Scientist: How does a small protein grip a surface made largely of loops, where glycines offer little but backbone, and prolines and aromatic rings sit among polar side chains? That is the problem posed by this site on a C40 family peptidase from Burkholderiales.

The target sequence is MPVDQSIAAVSGAGIAAKAIEVAGAAAGKPYTWGGKTTAGFDCSGFVSYIFAALFANASASYQMNVAGYKTSTLFEDVEDADKKPGDIVIFPASGGAPNHIGIVLDSVTWIGSQSSTGVKDVKFSNPYWGERTRKIRRPCGLSTVAMNAGRGVLSAATVMA

The starting 63-residue minibinder is DDEVNAALEAFFQTGFKSKAEMLAKAKDFWKKIGHKMSPKQRKLFKGYVKYMNGDDDDFDFFW

Modelled complex:
């Protein structure tokens, strides 16, 4: 379901909640190279779907691959210890392991569309993913009202898209 | 090593149909490629196999 265009007031908690909702809609669907819908996602397709739905006035700006998310000015770098729900986690390619991206759900869990599992939540302490170098980035432009309230969805004033 | 990197990439992107298939393919991969992997690559590979097996640290692996 598309989100209201005024949702420029999106919070980190709201992003995490959307990721969980979309994961439910994609349950049982395989990882799909180039996939950008709940019929099947690749890793960046999952992330892009979530941000496009929540930032509908700027949805085209969130049609990026992993490399795009790594450098995009729509996000700011965050220290790993300060990661919060709604941040993105990026795993750069290294030593045969391909690049990957997901959404932080909380301090111990993230969610992403993996080639081996499809969309699935994963602990940061996972034996594989925990050994991967990672970068945390936070979406810019989150609502001042939602950020002040610490809530997922705005009830009031819309900030710019 | 480009050959090792490519083999690992293909392995990590495989959609195995079962734990048994994954373990059999991992065992074969380890036998053929394991000695060519760097220490970091070996650690990633072992972590991946443990992850796909369900985080059972008590399981005796073939390495």
């Amino acid at each position: 379901m598309p989100v209201d265009q005024s949702i420029a007031a999106v919070s980190g908690a709201g992003i995490a909640a959307k990721a969980i909702e979309v994961a439910g809609a994609a349950a049982g669907k395989p990882y799909t190279w180039g996939g950008k819908t709940t019929a099947g996602f690749d890793c960046s397709g999952f992330v892009s779907y979530i941000f496009a739905a929540l930032f509908a006035n700027a949805s085209a700006s969130y049609q990026m691959n992993v490399a795009g998310y790594k450098t995009s000015t729509l996000f700011e770098d965050v220290e790993d210890a300060d990661k919060k729900p709604g941040d993105i986690v990026i795993f750069p390619a290294s030593g045969g392991a391909p690049n990957h991206i997901g959404i932080v759900l909380d301090s111990v869990t993230w969610i992403g569309s993996q080639s081996s599992t499809g969309v699935k939540d994963v602990k940061f302490s996972n034996p594989y993913w925990g050994e991967r170098t990672r970068k945390i980035r936070r979406p810019c432009g989150l609502s001042t009202v939602a950020m002040n309230a610490g809530r997922g969805v705005l009830s009031a004033a819309t900030v710019m898209a | 090593d480009d050959e090792v990197n490519a083999a690992l990439e293909a392995f990590f992107q495989t959609g195995f149909k079962s734990k048994a298939e994954m373990l059999a393919k991992a065992k074969d991969f380890w036998k053929k490629i394991g000695h060519k992997m760097s220490p970091k690559q070996r650690k990633l590979f072992k972590g991946y196999v443990k992850y796909m097996n369900g985080d059972d640290d008590d399981f005796d692996f073939f390495w």

Colleague: Its first helix lies along the target's G95 to P98 loop, and its third runs across the target's N126 to R132 stretch. All the structures and binding effects here come from computation rather than measurement.

Scientist: Binder D55, in a loop, touches target P127. Does predicted binding get worse or better with D55E?

Colleague: Better, most likely, so this becomes the current lead. Glutamate keeps the charge and adds reach, but makes no steady target contact here, so the contacts don't explain the gain.

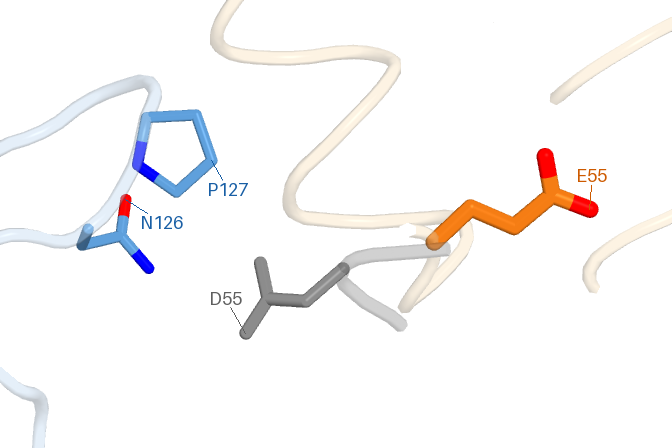
D55E near target N126 and P127, with the old side chain gray, the new one orange and target residues blue. Throughout, dashed lines are the polar contacts of just the one model drawn; the description keeps to bonds found in a majority of the models.

Scientist: In the binder's third helix, K40 grazes target S94 and Y48 rests against target Y128. Does K40N+Y48L raise, lower or preserve predicted binding?

Colleague: It lowers it sharply, and the mutant has no reliable docking position. Losing ring-to-ring contact with Y128 could matter, but the two mutations can't be separated.

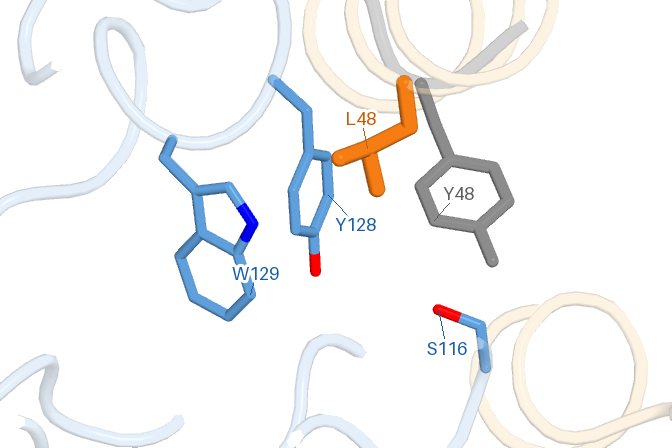
Y48L, laid onto the lead's pose, with target S116, Y128 and W129.

Scientist: Binder N5, in the first helix, lies against target G95 and G96. Is N5H a poorer binder than the current lead?

Colleague: Yes, far poorer in the prediction, with no settled placement. Glycines let a partner come close, and a histidine ring may be too bulky for that approach.

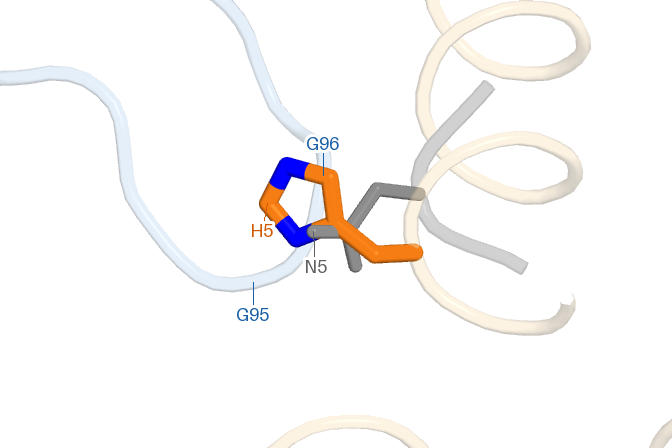
N5H beside target G95 and G96.

Scientist: Binder L44, in the third helix, meets target Y128 and R132. Is binding expected to get worse or better with L44E?

Colleague: Much worse, most likely, and the complex becomes uncertain. Pairing with R132 might seem attractive, but glutamate probably spoils a nonpolar contact and brings negative charge near target E131.

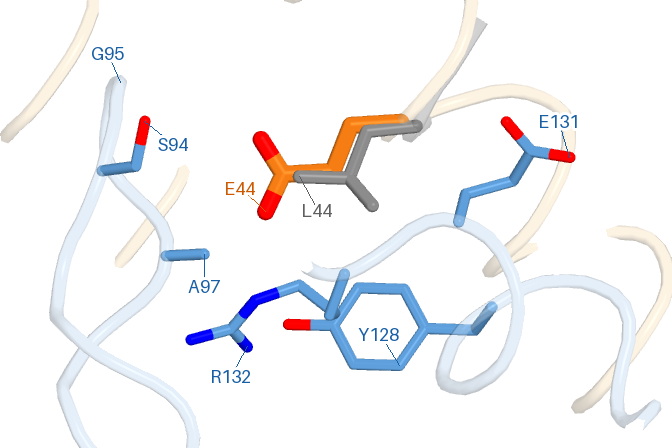
L44E, laid onto the lead's pose, with target Y128, E131 and R132.

Scientist: Binder Y51, on the same helix, hydrogen-bonds to target Q114 and touches N126, Y128 and W129. Does Y51N raise, lower or preserve modelled binding?

Colleague: It lowers it greatly, leaving no dependable pose. Asparagine can form hydrogen bonds, but is presumably too short to reach Q114 while covering the aromatic patch.

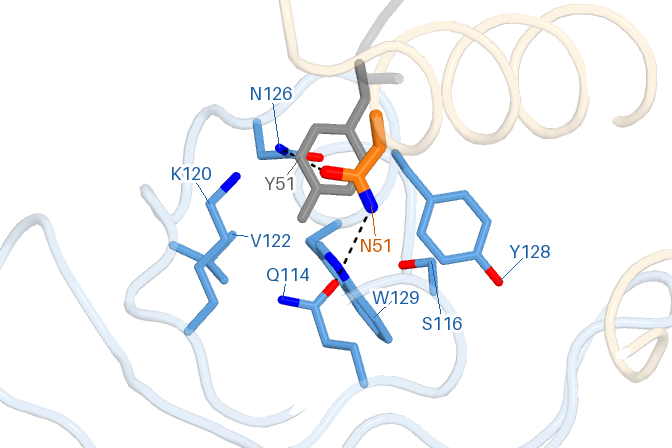
Y51N with target Q114, N126, Y128 and W129.

Scientist: Binder F12, in the first helix, contacts target G96, A97 and Y128. Is F12M a poorer binder than the current lead?

Colleague: Yes, it is predicted to be far poorer, and can't be placed with confidence. Methionine is hydrophobic too, but a flexible chain may not bridge the loop and Y128 as a flat ring does.

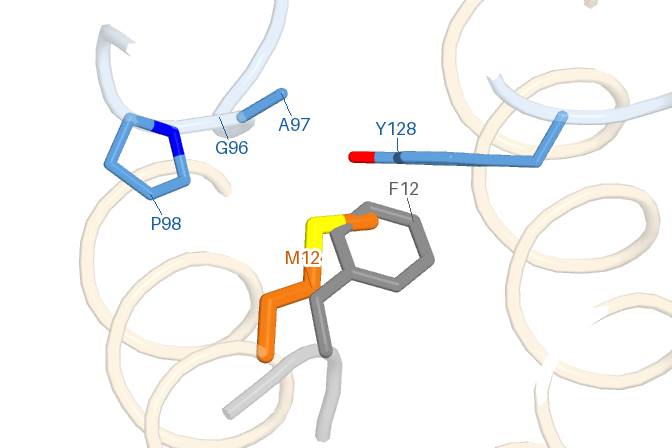
F12M with target G96, A97, P98 and Y128.

Scientist: One helical turn earlier, binder L8 touches target G96. Does predicted binding get worse or better with L8V?

Colleague: Much worse, most likely, with no clear binding position. Valine is shorter and less suited to helices, so it may lose the contact or unsettle the binder itself.

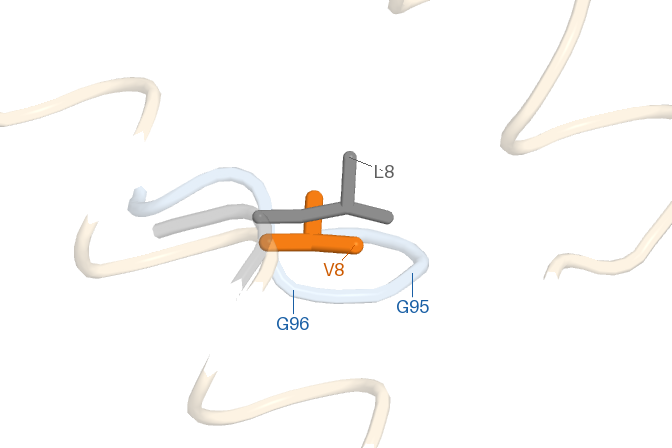
L8V beside target G95 and G96.

Scientist: Binder E9 touches target G96 and shares a backbone hydrogen bond with it, while F12 spans G96, A97 and Y128. Does E9L+F12S raise, lower or preserve computed binding?

Colleague: It lowers it steeply, and the docking is unresolved. Serine removes the ring, which fits the F12M result, though E9L may contribute.

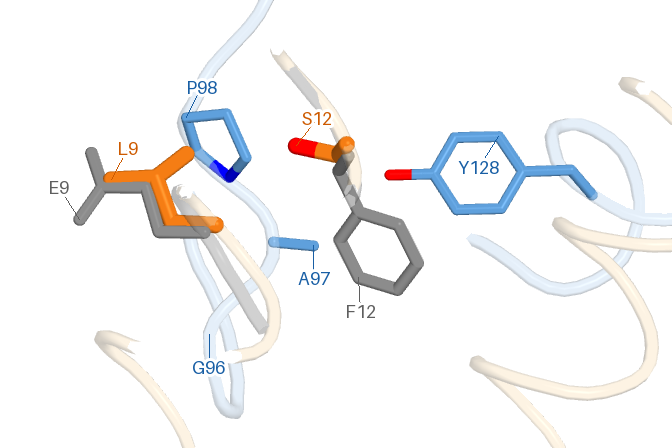
F12S and E9L, laid onto the lead's pose, with target G96, A97, P98 and Y128.

Scientist: E9H+L44M+Y51T changes the binder's contacts with target G96, with Y128 and R132, and with the patch around Q114. Is it a poorer binder than the current lead?

Colleague: Yes, far poorer by prediction, with no trustworthy pose. Losing the tyrosine could suffice, given Y51N, but none of these mutations is isolated.

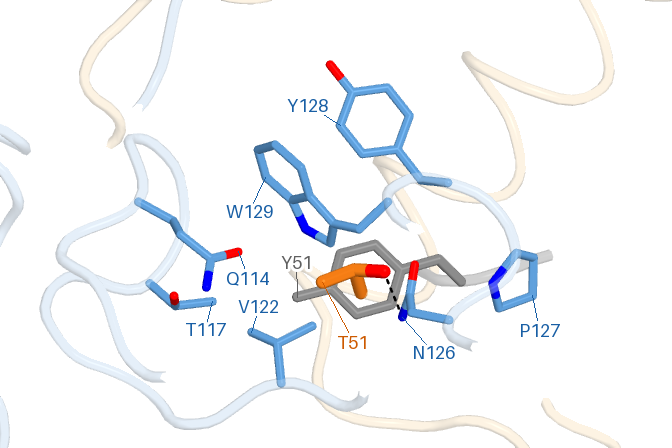
Y51T with target Q114, N126, Y128 and W129.

Scientist: Binder G15, in a loop, has no steady target contact, Y48 meets target Y128, and M52 meets S116. Is binding expected to get worse or better with G15H+Y48V+M52S?

Colleague: Much worse, most likely, and the placement is doubtful. Shrinking two neighbouring side chains plausibly hollows out the third helix's binding face, while the histidine's part is unknown.

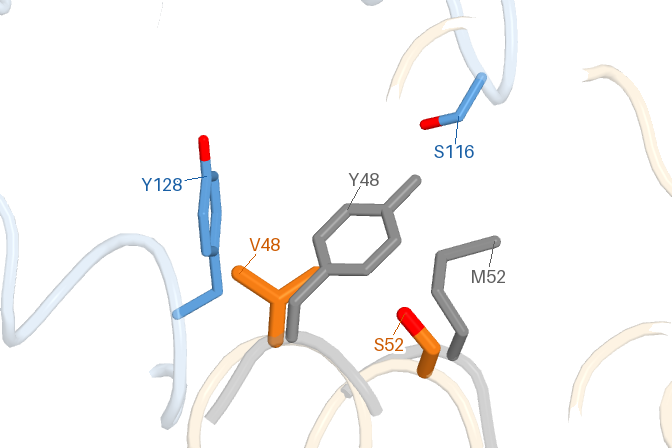
M52S and Y48V, laid onto the lead's pose, with target S116 and Y128.

Scientist: Binder F12 and Y51 both touch target Y128, and K50 lies against P127. Does F12Y+K50E+Y51K raise, lower or preserve predicted binding?

Colleague: It lowers it drastically, and no convincing complex emerges. Putting a charge in place of the ring at 51 is a likely cause, so this says little about F12Y or K50E alone.

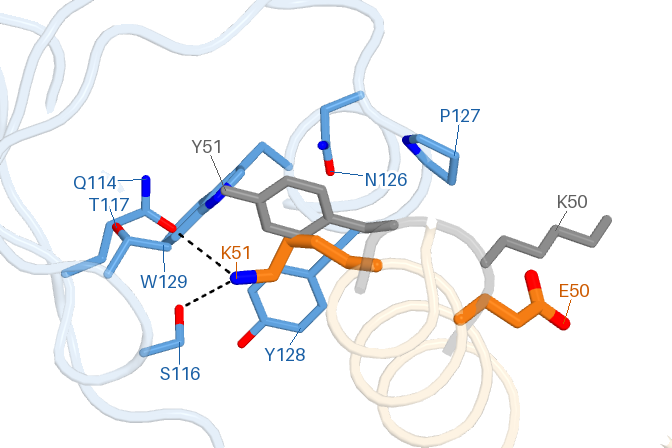
Y51K and K50E with target Q114, P127, Y128 and W129.

Scientist: Binder Q13 touches target P98, K43 forms a salt bridge with E131, and Y48 meets Y128. Is Q13W+K43R+Y48F a poorer binder than the current lead?

Colleague: Yes, far poorer in the model. Yet W13 reaches target Y31 and S115 as well as P98, R43 keeps the salt bridge, and F48 stays on Y128. Binder N5 gains a hydrogen bond to the G96 backbone and L44 gains contact with E131, while binder Q41 loses its hydrogen bond to the G95 backbone. The binder may have shifted unfavorably, despite the added contacts.

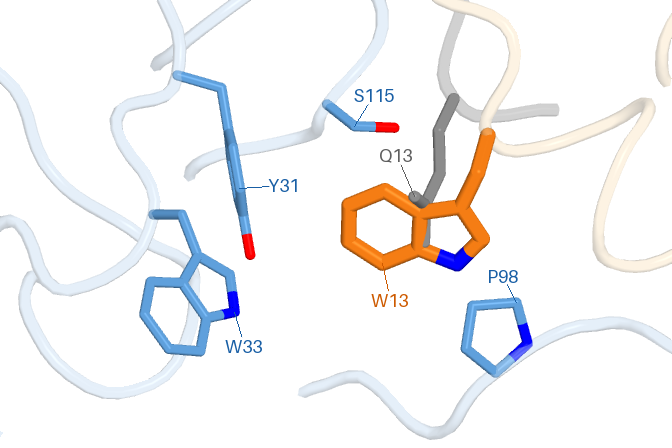
Q13W with target Y31, W33, P98 and S115.

Scientist: Q13H+M52Y replaces the binder residues touching target P98 and S116. Does predicted binding get worse or better?

Colleague: Much worse, most likely, with no well-defined pose. Both mutations swap flexible chains for rings, and either could crowd the interface.

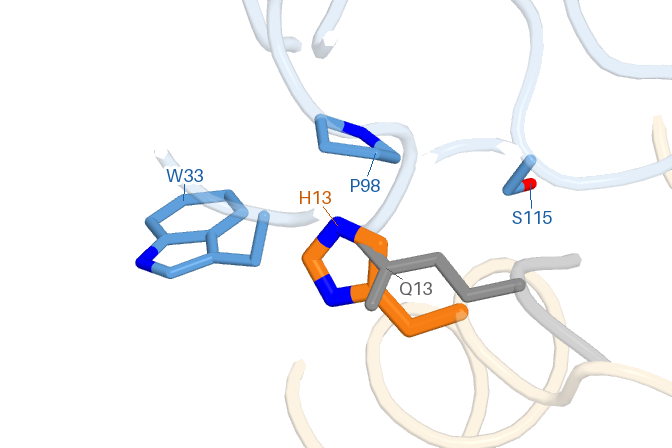
Q13H with target W33, P98 and S115.

Scientist: Now take Y48F alone, at the binder position against target Y128. Does it raise, lower or preserve modelled binding?

Colleague: It raises it, and joins D55E in the current lead. The ring stays on Y128, and the backbones of binder F12 and T14 gain hydrogen bonds to target S116. Dropping the hydroxyl may allow a closer fit. This also points to Q13W, K43R or their combination as the trouble in that triple mutant.

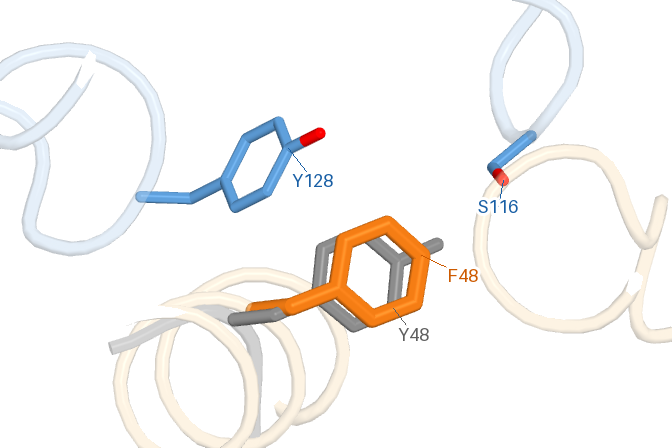
Y48F with target S116 and Y128.

Scientist: Binder E9 bonds to target G96 through its backbone, and G15 now just brushes S115 and S116. Is E9S+G15R a poorer binder than the current lead?

Colleague: No, it is predicted to be a better one, and both mutations are kept. S9 retains the backbone bond, and R15 lies along target S116 and T117. Binder Q41 adds contact with G95 as N5 loses it, and Y51 reaches target K120. Arginine's reach may extend the interface, though serine could share the credit.

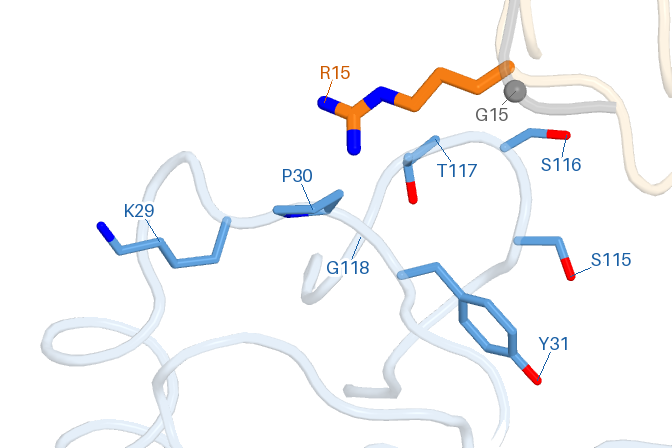
G15R with target S115, S116, T117 and G118.

Scientist: With binder R15 against target S116 and T117, is binding expected to get worse or better with R15I?

Colleague: Much worse, most likely. I15 only skims target S115. Binder Q41 loses its bond to G95 and Y51 its contact with K120, although N5 gains a bond to the G96 backbone. This polar edge seems to suit a long, flexible, polar side chain over a branched hydrophobic one.

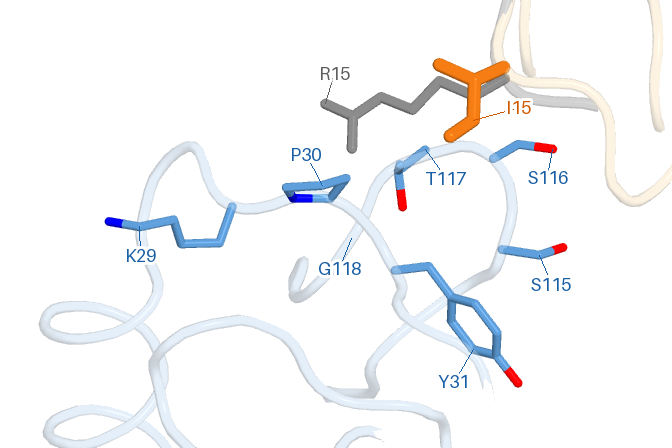
R15I with target S115, S116, T117 and G118.

Scientist: Binder N5 touches target G96, K50 touches P127, and D56, in a loop, has no steady contact. Does N5D+K50I+D56E raise, lower or preserve computed binding?

Colleague: It raises it, so all three enter the current lead. D5 and I50 keep the same partners, E56 stays free, and the F12 and T14 backbone bonds to S116 disappear. Aspartate is asparagine-sized, unlike histidine, and isoleucine may suit the nonpolar proline, but the contacts don't show which mutation helps.

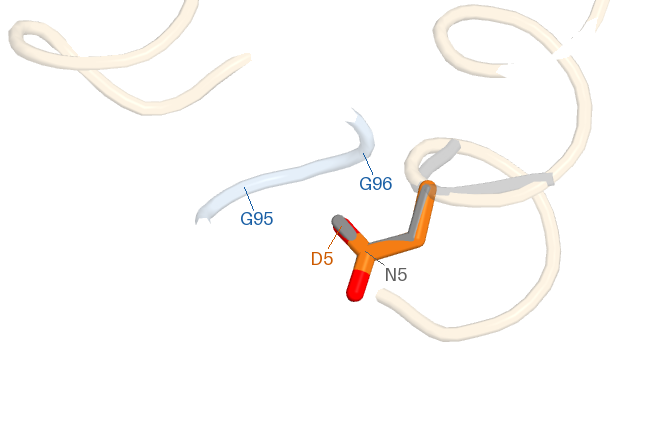
N5D beside target G95 and G96.

Scientist: In this lead, binder E55 hydrogen-bonds to target N126 and touches P127. Is E55P a poorer binder?

Colleague: Yes, poorer in the prediction. P55 makes no lasting contact, and the Q41 bond to G95 and the Y51 contact with K120 also go. Proline has no polar side chain for N126 and may constrain the loop awkwardly.

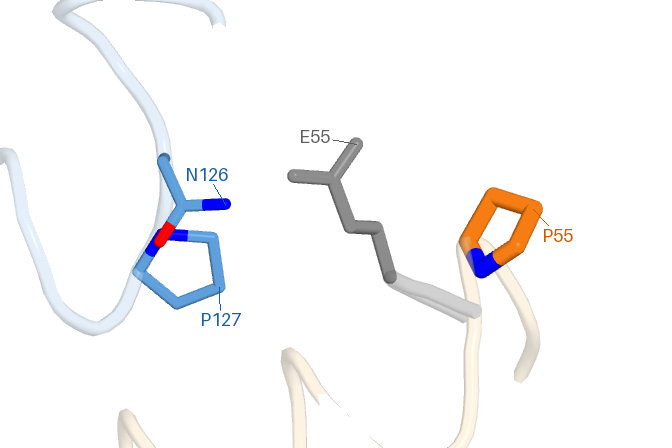
E55P near target N126 and P127.

Scientist: Binder Y51 hydrogen-bonds to target Q114 and contacts K120, N126, Y128 and W129. Does predicted binding get worse or better with Y51F?

Colleague: Much worse, most likely. F51 keeps those other contacts and adds target T117, but the Q114 bond is gone, as is Q41's bond to G95. The hydroxyl that is dispensable at 48 appears essential here, where it has a partner.

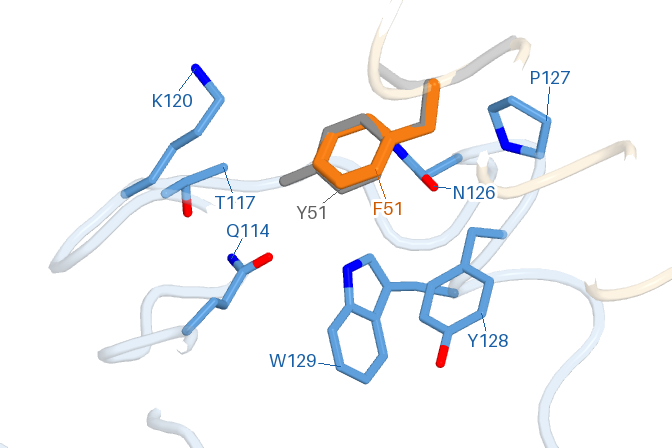
Y51F with target Q114, T117, K120, Y128 and W129.

Scientist: Which design comes out best overall?

Colleague: The one carrying N5D+E9S+G15R+Y48F+K50I+D55E+D56E. It is predicted to bind far better than the starting design, with a confidently modelled interface.

Its sequence is DDEVDAALSAFFQTRFKSKAEMLAKAKDFWKKIGHKMSPKQRKLFKGFVIYMNGEEDDFDFFW

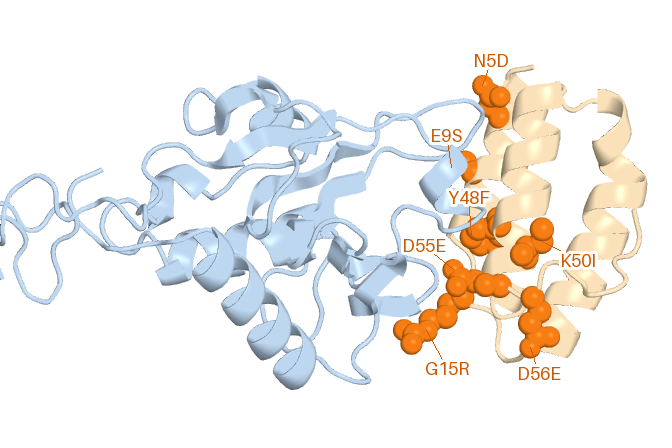
The final complex, with the target pale blue, the binder pale orange and side chains that differ from the start as orange spheres.

Scientist: So what does this target want from a binder?

Colleague: The predictions favor a hydrophobic cluster around target Y128: phenylalanine at binder 12 and 48, leucine at 44, and tyrosine at 51, whose hydroxyl reaches target Q114. Along the target's glycine loop, they favor a compact residue at binder 5, leucine at 8, a backbone hydrogen bond from 9, and Q41's bond to G95, which several weaker mutants lose. At the edges, they favor arginine at binder 15 along target S116 and T117, and glutamate at 55 beside N126.

The best design also has Q13 against target P98, K43 paired with E131, I50 against P127 and M52 against S116, though none of these positions is varied alone. The predictions argue against removing the aromatic rings or the hydroxyl at 51, and against histidine at 5, valine at 8, negative charge at 44, isoleucine at 15, proline at 55 and, less certainly, rings at 13.